# Swap by swap: a minibinder for a DUF4440 protein

The target is a DUF4440 domain-containing protein from Bacillaceae.

Target sequence: MKRLSIFIMLLLVLTACGSSDPEELTLLEGEQADEVADYLRSYKENMIESVNTGDFNNLEPYLITNNSFYHSLRRYTSDLHGEGTTKQLNQFDVNAVYEDEIGEIHADVDEMVTLYERGEESEIFRELRFELVRGGDDSLRIVTIKERK

Starting minibinder: GDIIRIIRRILKAIVNRYYQQIDRQENDVGRQQRRLRYEQRQQRPTPQQRQRQQQRQRQLQQQLQRLQQQRRRVEIIDTIIDYILG

Predicted structure:
């Protein structure tokens, strides 16, 4: 017998994915925000260089080794480089930097990149949120990057 | 030619959506683990609270292991696509 409770349980399963979002975000200003912004710009420059040269080594200091983002980024850069695709960074605006209730860092970034593949250019604009953690030595590491929309 | 490339592109897009879904779920589990660790540092738990925290930690670790197995399956499919259609 089909019951409404089965439908409600399916809806509850579908809504569980957002439960780990930060509960509070506090805007960081000044030196702390500038440090994160500079770090992320340096990351993006090395990511683009990794695609263009095929050398992933300069990205490793920005990443948490063997997490899902690390594997996805390594695969992405390797695939693009192997296909002869190159990238150019047109825009990388760090709009806001936040700290959450457990001390982790969230940064909202607008970026525009030009891809060059097979003699064609395409521009890609993305609205991103970077999630970072600090280690015991205050070093930053990128946990993941999400699209805001 | 062109037909095979189109099929490969479609299959790669599907695979990438699975990677993105798995990545999002792993990130959620990872944040829950870090939140649990943060809470343990902020207050001394009672023995009952410590036992519940340990049980929660095991649940998250099991969930992470299942997600990592799902990723390996997707990686195998991705490799097969490259071998057959690449």
């Amino acid at each position: 017998m089909k019951r409404l409770s089965i439908f409600i349980m399916l809806l509850l399963v579908l809504t569980a994915c957002g439960s780990s979002d930060p509960e509070e975000l506090t805007l960081l200003e000044g030196e702390q925000a500038d440090e994160v912004a500079d770090y992320l710009r340096s990351y993006k420059e090395n990511m683009i260089e990794s695609v263009n040269t095929g050398d992933f080594n300069n990205l490793e200091p920005y990443l948490i080794t063997n997490n899902s983002f690390y594997h996805s980024l390594r695969r992405y850069t390797s695939d693009l480089h192997g296909e002869g695709t190159t990238k150019q960074l047109n825009q990388f605006d760090v709009n806001a930097v936040y700290e959450d209730e457990i001390g982790e860092i969230h940064a909202d970034v607008d970026e525009m990149v030009t891809l060059y593949e097979r003699g064609e250019e395409s521009e890609i604009f993305r609205e991103l949120r970077f999630e970072l953690v600090r280690g015991g030595d205050d070093s930053l590491r990128i946990v993941t990057i999400k699209e805001r929309k | 030619g062109d037909i095979i490339r189109i099929i490969r592109r479609i299959l790669k897009a599907i695979v990438n959506r699975y990677y993105q879904q798995i990545d999002r779920q792993e990130n959620d589990v990872g944040r829950q683990q870090r939140r649990l660790r943060y809470e343990q540092r902020q207050q001394r738990p009672t023995p009952q609270q410590r036992q519940r925290q340990q049980q929660r930690q095991r649940q998250l670790q099991q969930q992470l292991q299942r997600l990592q197995q799902q990723r390996r399956r997707v990686e195998i499919i991705d490799t097969i696509i490259d071998y057959i259609l690449g």

All structures and binding outcomes here are computed predictions, and none has been measured.

## Round 1: D28R

Asp28, on the binder's first helix, rests against the target's Ser20 and hydrogen-bonds to it. Owing to D28R, the predicted complex weakens greatly, so the starting design remains the baseline. The variant has no reliable placement on the target. A long, positive arginine probably fits poorly where a short acid accepts a hydrogen bond.

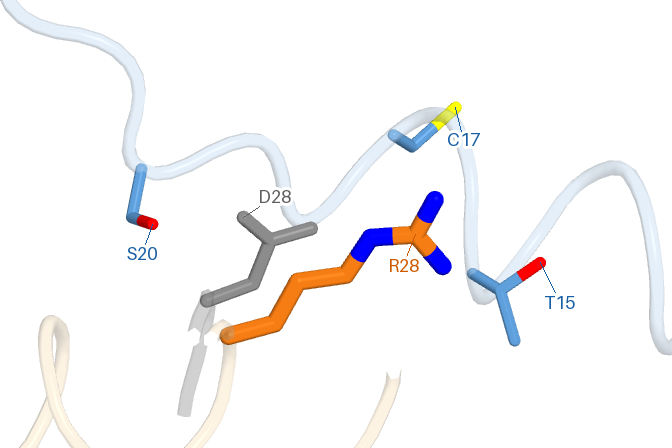
D28R, with the old side chain gray, the new one orange, and target Thr15, Cys17 and Ser20 blue. These views use one predicted model apiece and draw its polar contacts as dashes; only those that persist from model to model count as bonds in the text.

## Round 2: I22V/T79E

Neither Ile22 on the binder's first helix nor Thr79 on its second touches the target consistently. Predicted binding strength for I22V/T79E seems higher than for the baseline, and both swaps are carried forward. Val22 and Glu79 also lack lasting contacts, so the interface does not explain the gain, and neither swap can take the credit alone.

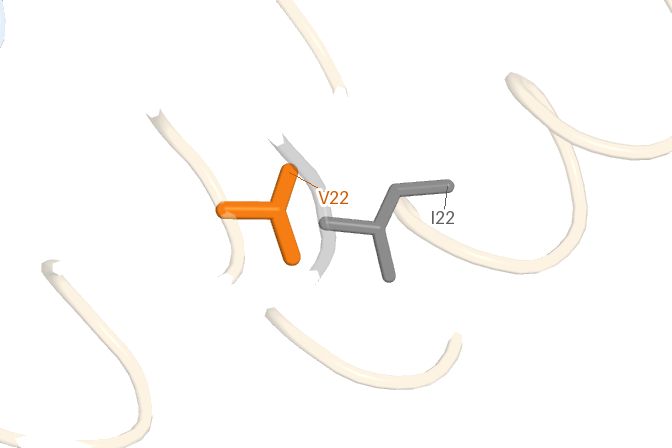
I22V, with no target residue near enough to draw.

## Round 3: Y19R/R34A

Binder Tyr19 lies against target Arg75, while binder Arg34 forms a salt bridge with target Glu104 and touches Val133 and Val143. The Y19R/R34A variant is predicted to associate far less readily than the baseline, and is dropped. No dependable arrangement emerges. Setting one arginine beside another may cause repulsion, and alanine cannot keep the salt bridge, so either swap could be responsible.

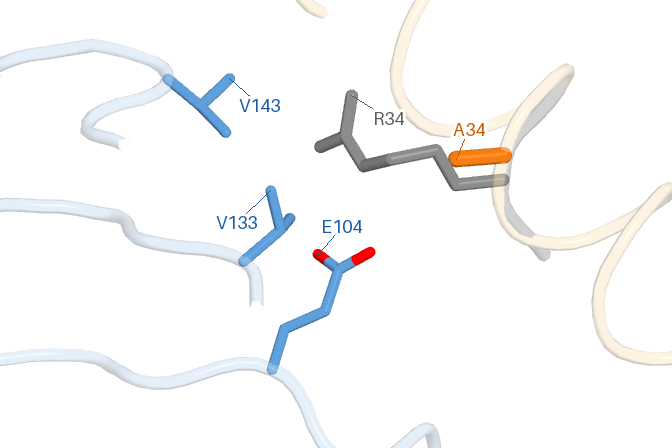
R34A laid onto the earlier design's pose, beside target Glu104, Val133 and Val143.

## Round 4: Y38L

Tyr38, further along the binder's first helix, leans on Ile102 in a target loop. On this prediction, Y38L would make binding much weaker, so tyrosine stays.

Leucine still touches Ile102, but other contacts rearrange. Binder Asp23 loses its hydrogen bond to target Ser72, and binder Asn27 switches its bond from target Thr144 to Glu131. The larger aromatic side chain may help seat the whole helix.

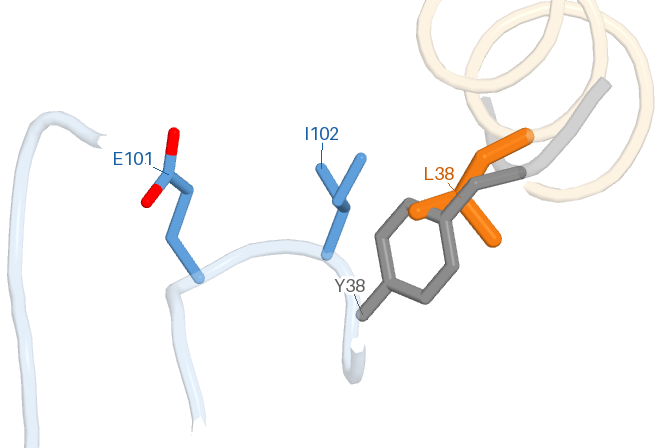
Y38L beside target Glu101 and Ile102.

## Round 5: N27S

Binder Asn27 touches Thr144 on a target strand and hydrogen-bonds to it. The N27S variant is predicted to be a stronger binder than the baseline, and replaces it.

Serine stays against Thr144 but bonds to target Glu131. Elsewhere, binder Arg5 meets target Arg118, binder Arg8 pairs with target Glu83, and binder Tyr19 bonds to target Arg75, although binder Arg34 leaves target Val143. A smaller polar side chain plausibly lets the helix settle better along its length.

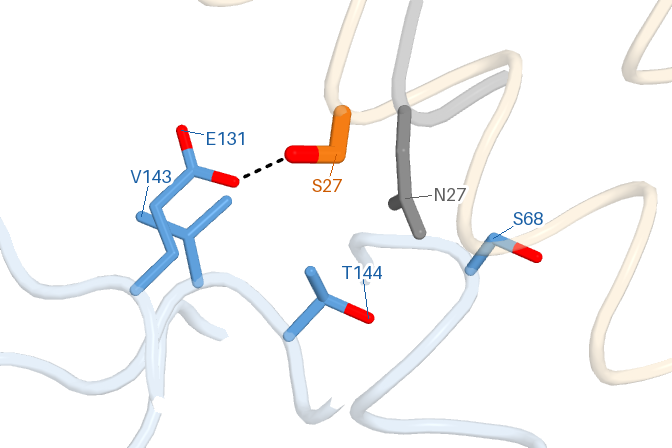
N27S among target Ser68, Glu131, Val143 and Thr144.

## Round 6: Y19W/E26D

Binder Tyr19 touches and hydrogen-bonds to target Arg75. Binder Glu26 lies against target Asn67 and Ser68, bonding to the latter's backbone. Owing to Y19W/E26D, the modelled complex weakens sharply, and the baseline stands.

Tryptophan touches Arg75 without the hydrogen bond, while aspartate holds Ser68 but no longer reaches Asn67. Binder Arg5 and Arg8 also lose their recent contacts. Extra bulk at position 19, shorter reach at 26, or both may be the cause.

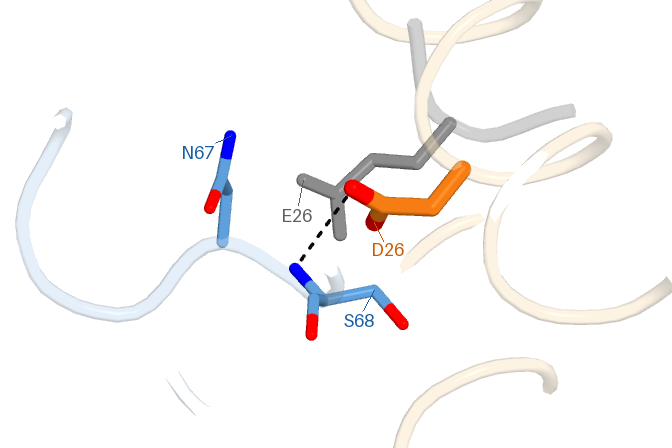
E26D beside target Asn67 and Ser68.

## Round 7: E26K/R31E

Binder Glu26 sits at target Asn67 and Ser68. Binder Arg31 lies against target Pro22 and Ile102 and forms salt bridges with Asp100 and Glu101. Computed binding strength for E26K/R31E seems far lower than for the baseline, so neither swap is kept. The variant cannot be placed with confidence. Glutamate facing an acidic loop is a likely liability, but the effects of the two charge reversals cannot be separated.

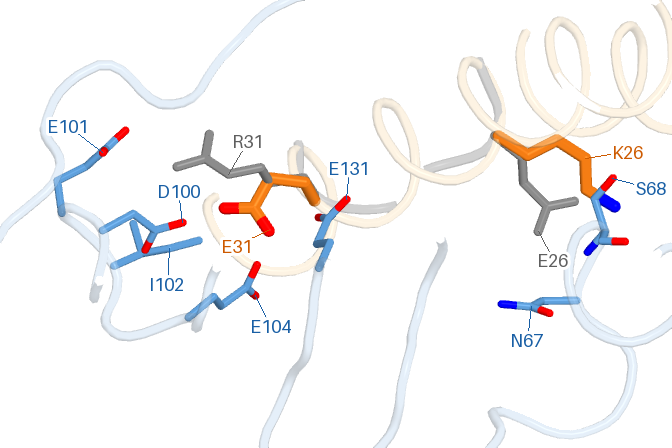
E26K/R31E laid onto the earlier design's pose, near target Asn67, Ser68, Asp100, Glu101 and Glu104.

## Round 8: D23N

Binder Asp23 hydrogen-bonds to Ser68 and Ser72 on a target helix and nestles against Ser68 and Phe69. The D23N variant is expected to associate less readily than the baseline, and is set aside.

Asparagine keeps the Ser72 bond but gives up the Ser68 bond and the Phe69 contact. Arg71, on the binder's second helix, also loses bonds to these serines. Since the size hardly changes, the charged carboxylate is probably a better partner for their hydroxyls than a neutral amide.

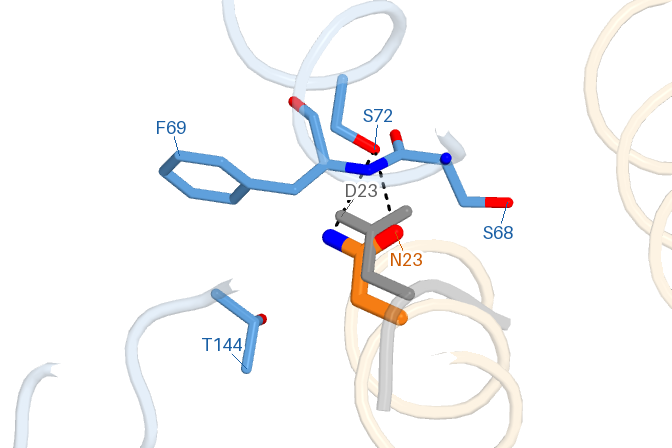
D23N among target Ser68, Phe69, Ser72 and Thr144.

## Round 9: R35F

Binder Arg35 forms salt bridges with target Glu23 and Glu101 and rests on Ile102. On this prediction, R35F would make binding far weaker, so arginine stays. No trustworthy bound structure results. Phenylalanine could in principle suit Ile102, but it offers the glutamates no countercharge, which suggests that charge matters more here than nonpolar contact.

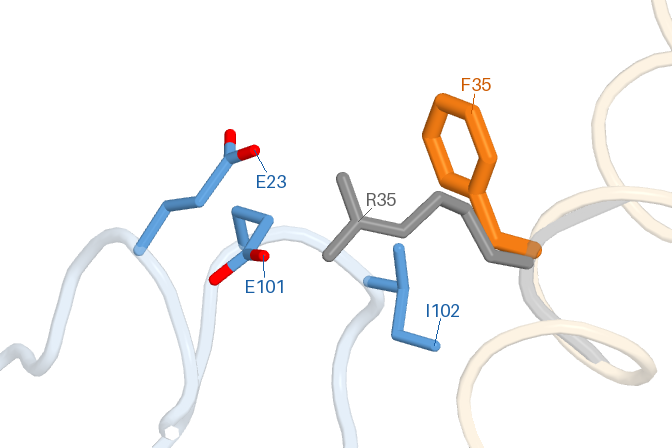
R35F laid onto the earlier design's pose, near target Glu23, Glu101 and Ile102.

## Round 10: I80M

Ile80, on the binder's second helix, has no persistent contact with the target. The I80M variant is about the same as the baseline in predicted binding, and is not adopted. Methionine finds no steady partner either, as might be expected of a conservative swap outside the main interface.

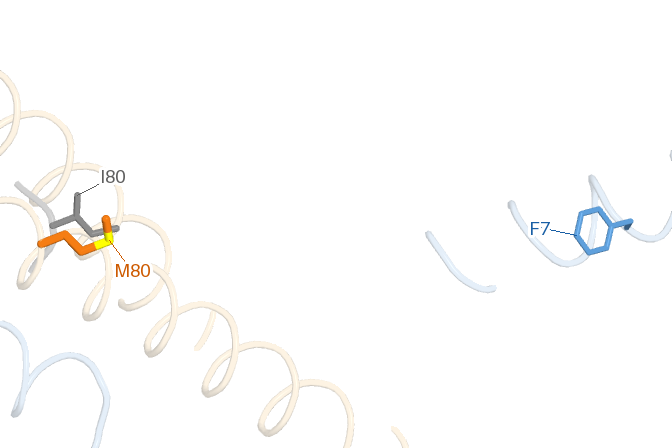
I80M with target Phe7.

## Round 11: D28Y/R31H

In this baseline, binder Asp28 only grazes target Gly18, Ser19, Ser20 and Lys146. Binder Arg31 pairs with target Asp100 and Glu101 and touches Pro22 and Ile102. Owing to D28Y/R31H, the predicted complex weakens severely, and both swaps are discarded. The variant's position is uncertain. Histidine is shorter than arginine and mostly neutral, so it probably cannot sustain the salt bridges, and tyrosine may also crowd the Ser20 loop.

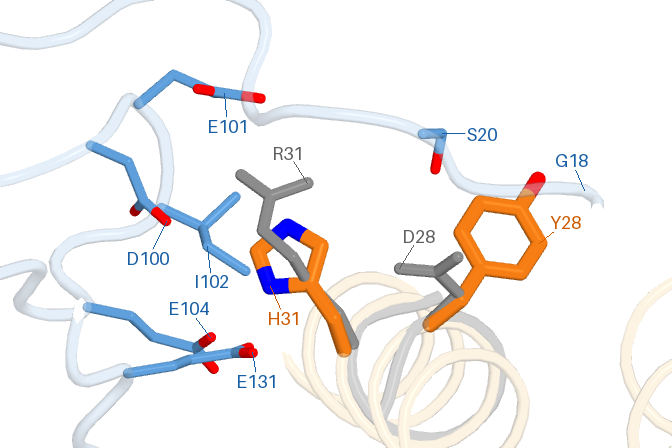
D28Y/R31H laid onto the earlier design's pose, near target Gly18, Ser20, Asp100, Glu101 and Ile102.

## Round 12: D23E

Binder Asp23 bonds to target Ser68 and Ser72 and touches Phe69, and D23E lengthens it while preserving the charge. Modelled binding strength for this variant seems lower than for the baseline, so aspartate stays.

Glutamate bonds to target Ser72 and Thr144 but no longer to Ser68, and binder Arg5, Arg8 and Arg71 lose contacts. Taken with D23N, this suggests that the site needs both aspartate's charge and its short reach.

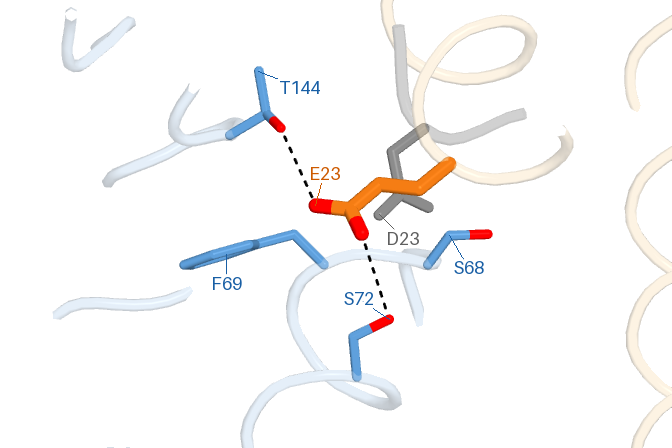
D23E among target Ser68, Phe69, Ser72 and Thr144.

## Round 13: N16Y

Asn16, on the binder's first helix, has no regular partner on the target. The N16Y variant is computed to be a stronger binder than the baseline, and is carried forward.

Tyrosine lies against Tyr76 and Asp79 on a target helix and hydrogen-bonds to Asp79. Its ring apparently spans a gap that asparagine leaves open, and this seems to outweigh binder Tyr19 losing its hold on target Arg75.

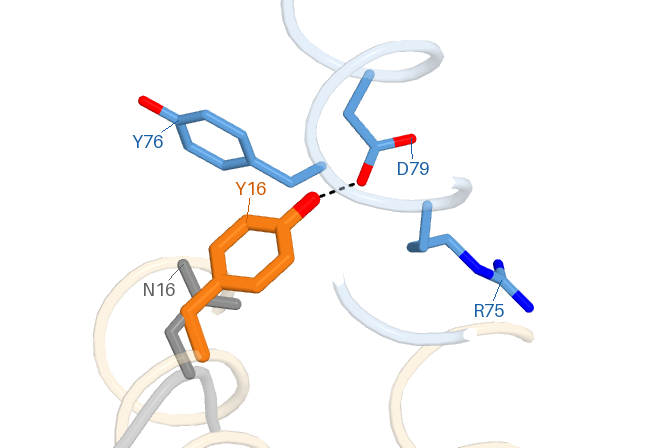
N16Y beside target Arg75, Tyr76 and Asp79.

## Round 14: R5Y

Binder Arg5 touches target Arg118, bringing positive charges close together. On this prediction, R5Y would make little difference to binding, and the baseline stands.

Tyrosine keeps the contact without the like-charge pairing. However, binder Tyr16 no longer rests against target Asp79, and binder Asp82 loses its salt bridge to target Arg75. Gains and losses may cancel, or the repulsion may simply be mild.

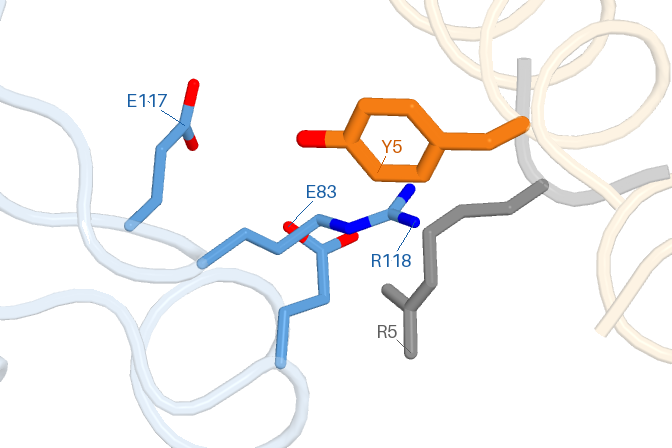
R5Y near target Glu83, Glu117 and Arg118.

## Round 15: R31L

Binder Arg31 now pairs with target Asp100, Glu101 and Glu104, bonds to the Ser20 backbone, and touches Ser20, Pro22 and Ile102. The R31L variant is predicted to associate much less readily than the baseline, and is dropped. It finds no convincing position on the target. This swap isolates Arg31 and suggests that hydrophobic contact cannot replace its charged, hydrogen-bonding tip.

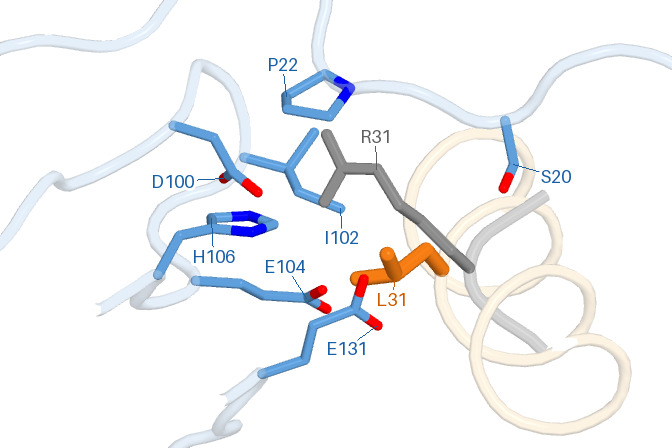
R31L laid onto the earlier design's pose, near target Ser20, Pro22, Asp100, Ile102 and Glu104.

## Round 16: S27P

Binder Ser27 hydrogen-bonds to target Glu131 and sits against Thr144. Owing to S27P, the computed complex weakens greatly, so serine stays.

Proline still touches Thr144 but loses the hydrogen bond. The binder shifts, its Arg34 pairing with target Glu131 while its Arg5 and Arg8 lose their partners. Proline lacks both a hydroxyl and a backbone NH, so it probably distorts the helix as well as removing a bond.

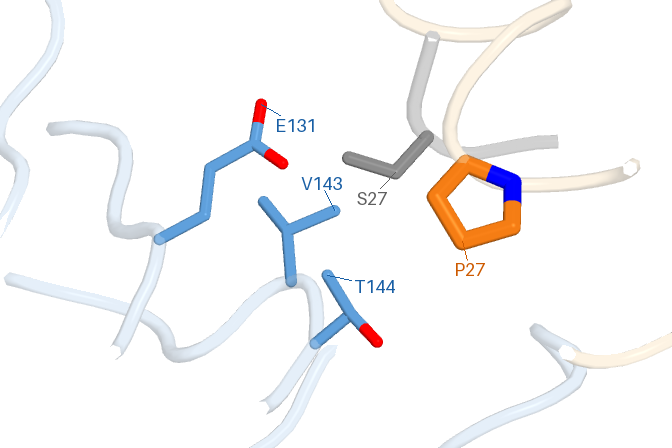
S27P beside target Glu131, Val143 and Thr144.

## Round 17: R8N/R35E

Binder Arg8 and Arg35 form salt bridges with target Glu83 and Glu101, respectively. Predicted binding strength for R8N/R35E seems far lower than for the baseline, and neither swap is kept. No reliable complex emerges. Neither new residue can pair with an acid, and Glu101 probably repels the incoming glutamate. That fits the R35F result, though R8N may contribute too.

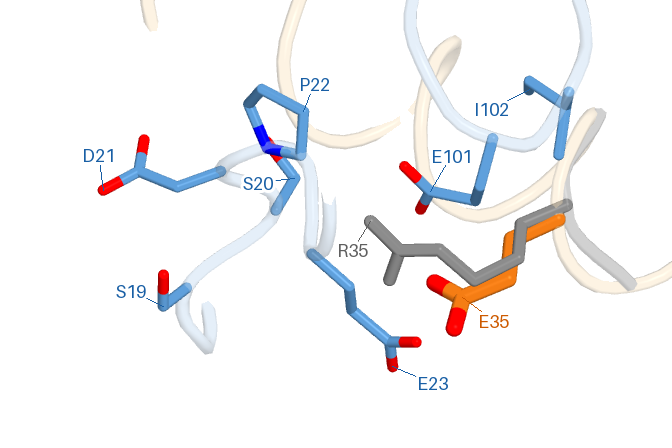
R35E laid onto the earlier design's pose, near target Asp21, Glu23, Glu101 and Ile102.

## The resulting design

The best design carries N16Y/I22V/N27S/T79E. It is predicted to bind far better than the start, with a confidently modelled interface.

Final sequence: GDIIRIIRRILKAIVYRYYQQVDRQESDVGRQQRRLRYEQRQQRPTPQQRQRQQQRQRQLQQQLQRLQQQRRRVEIIDEIIDYILG

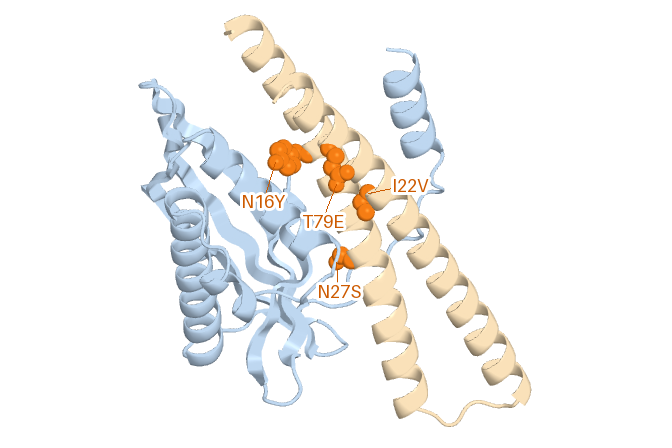
The whole final complex, with the target pale blue, the binder pale orange and side chains that differ from the start as orange spheres.

## What this target wants from a binder

The predictions favor a first helix that presents long, positive side chains to the target's acidic Asp100, Glu101 and Glu104. Single swaps support arginine at binder positions 31 and 35, while the case for Arg34 rests on its contacts and a paired swap. Nearby, they favor tyrosine over leucine at 38, against target Ile102, and aspartate over arginine at 28, beside target Ser20.

Earlier in the helix, they favor aspartate at 23 for target Ser68 and Ser72, a small polar serine at 27 for target Glu131 and Thr144, and tyrosine at 16 to reach target Tyr76 and Asp79. I22V/T79E helps as a pair for reasons the contacts do not reveal, while R5Y and I80M change little.

On these predictions, avoid neutral or acidic replacements for the arginines facing the acidic patch, changes to the length or charge of binder Asp23, and proline within the binding helix.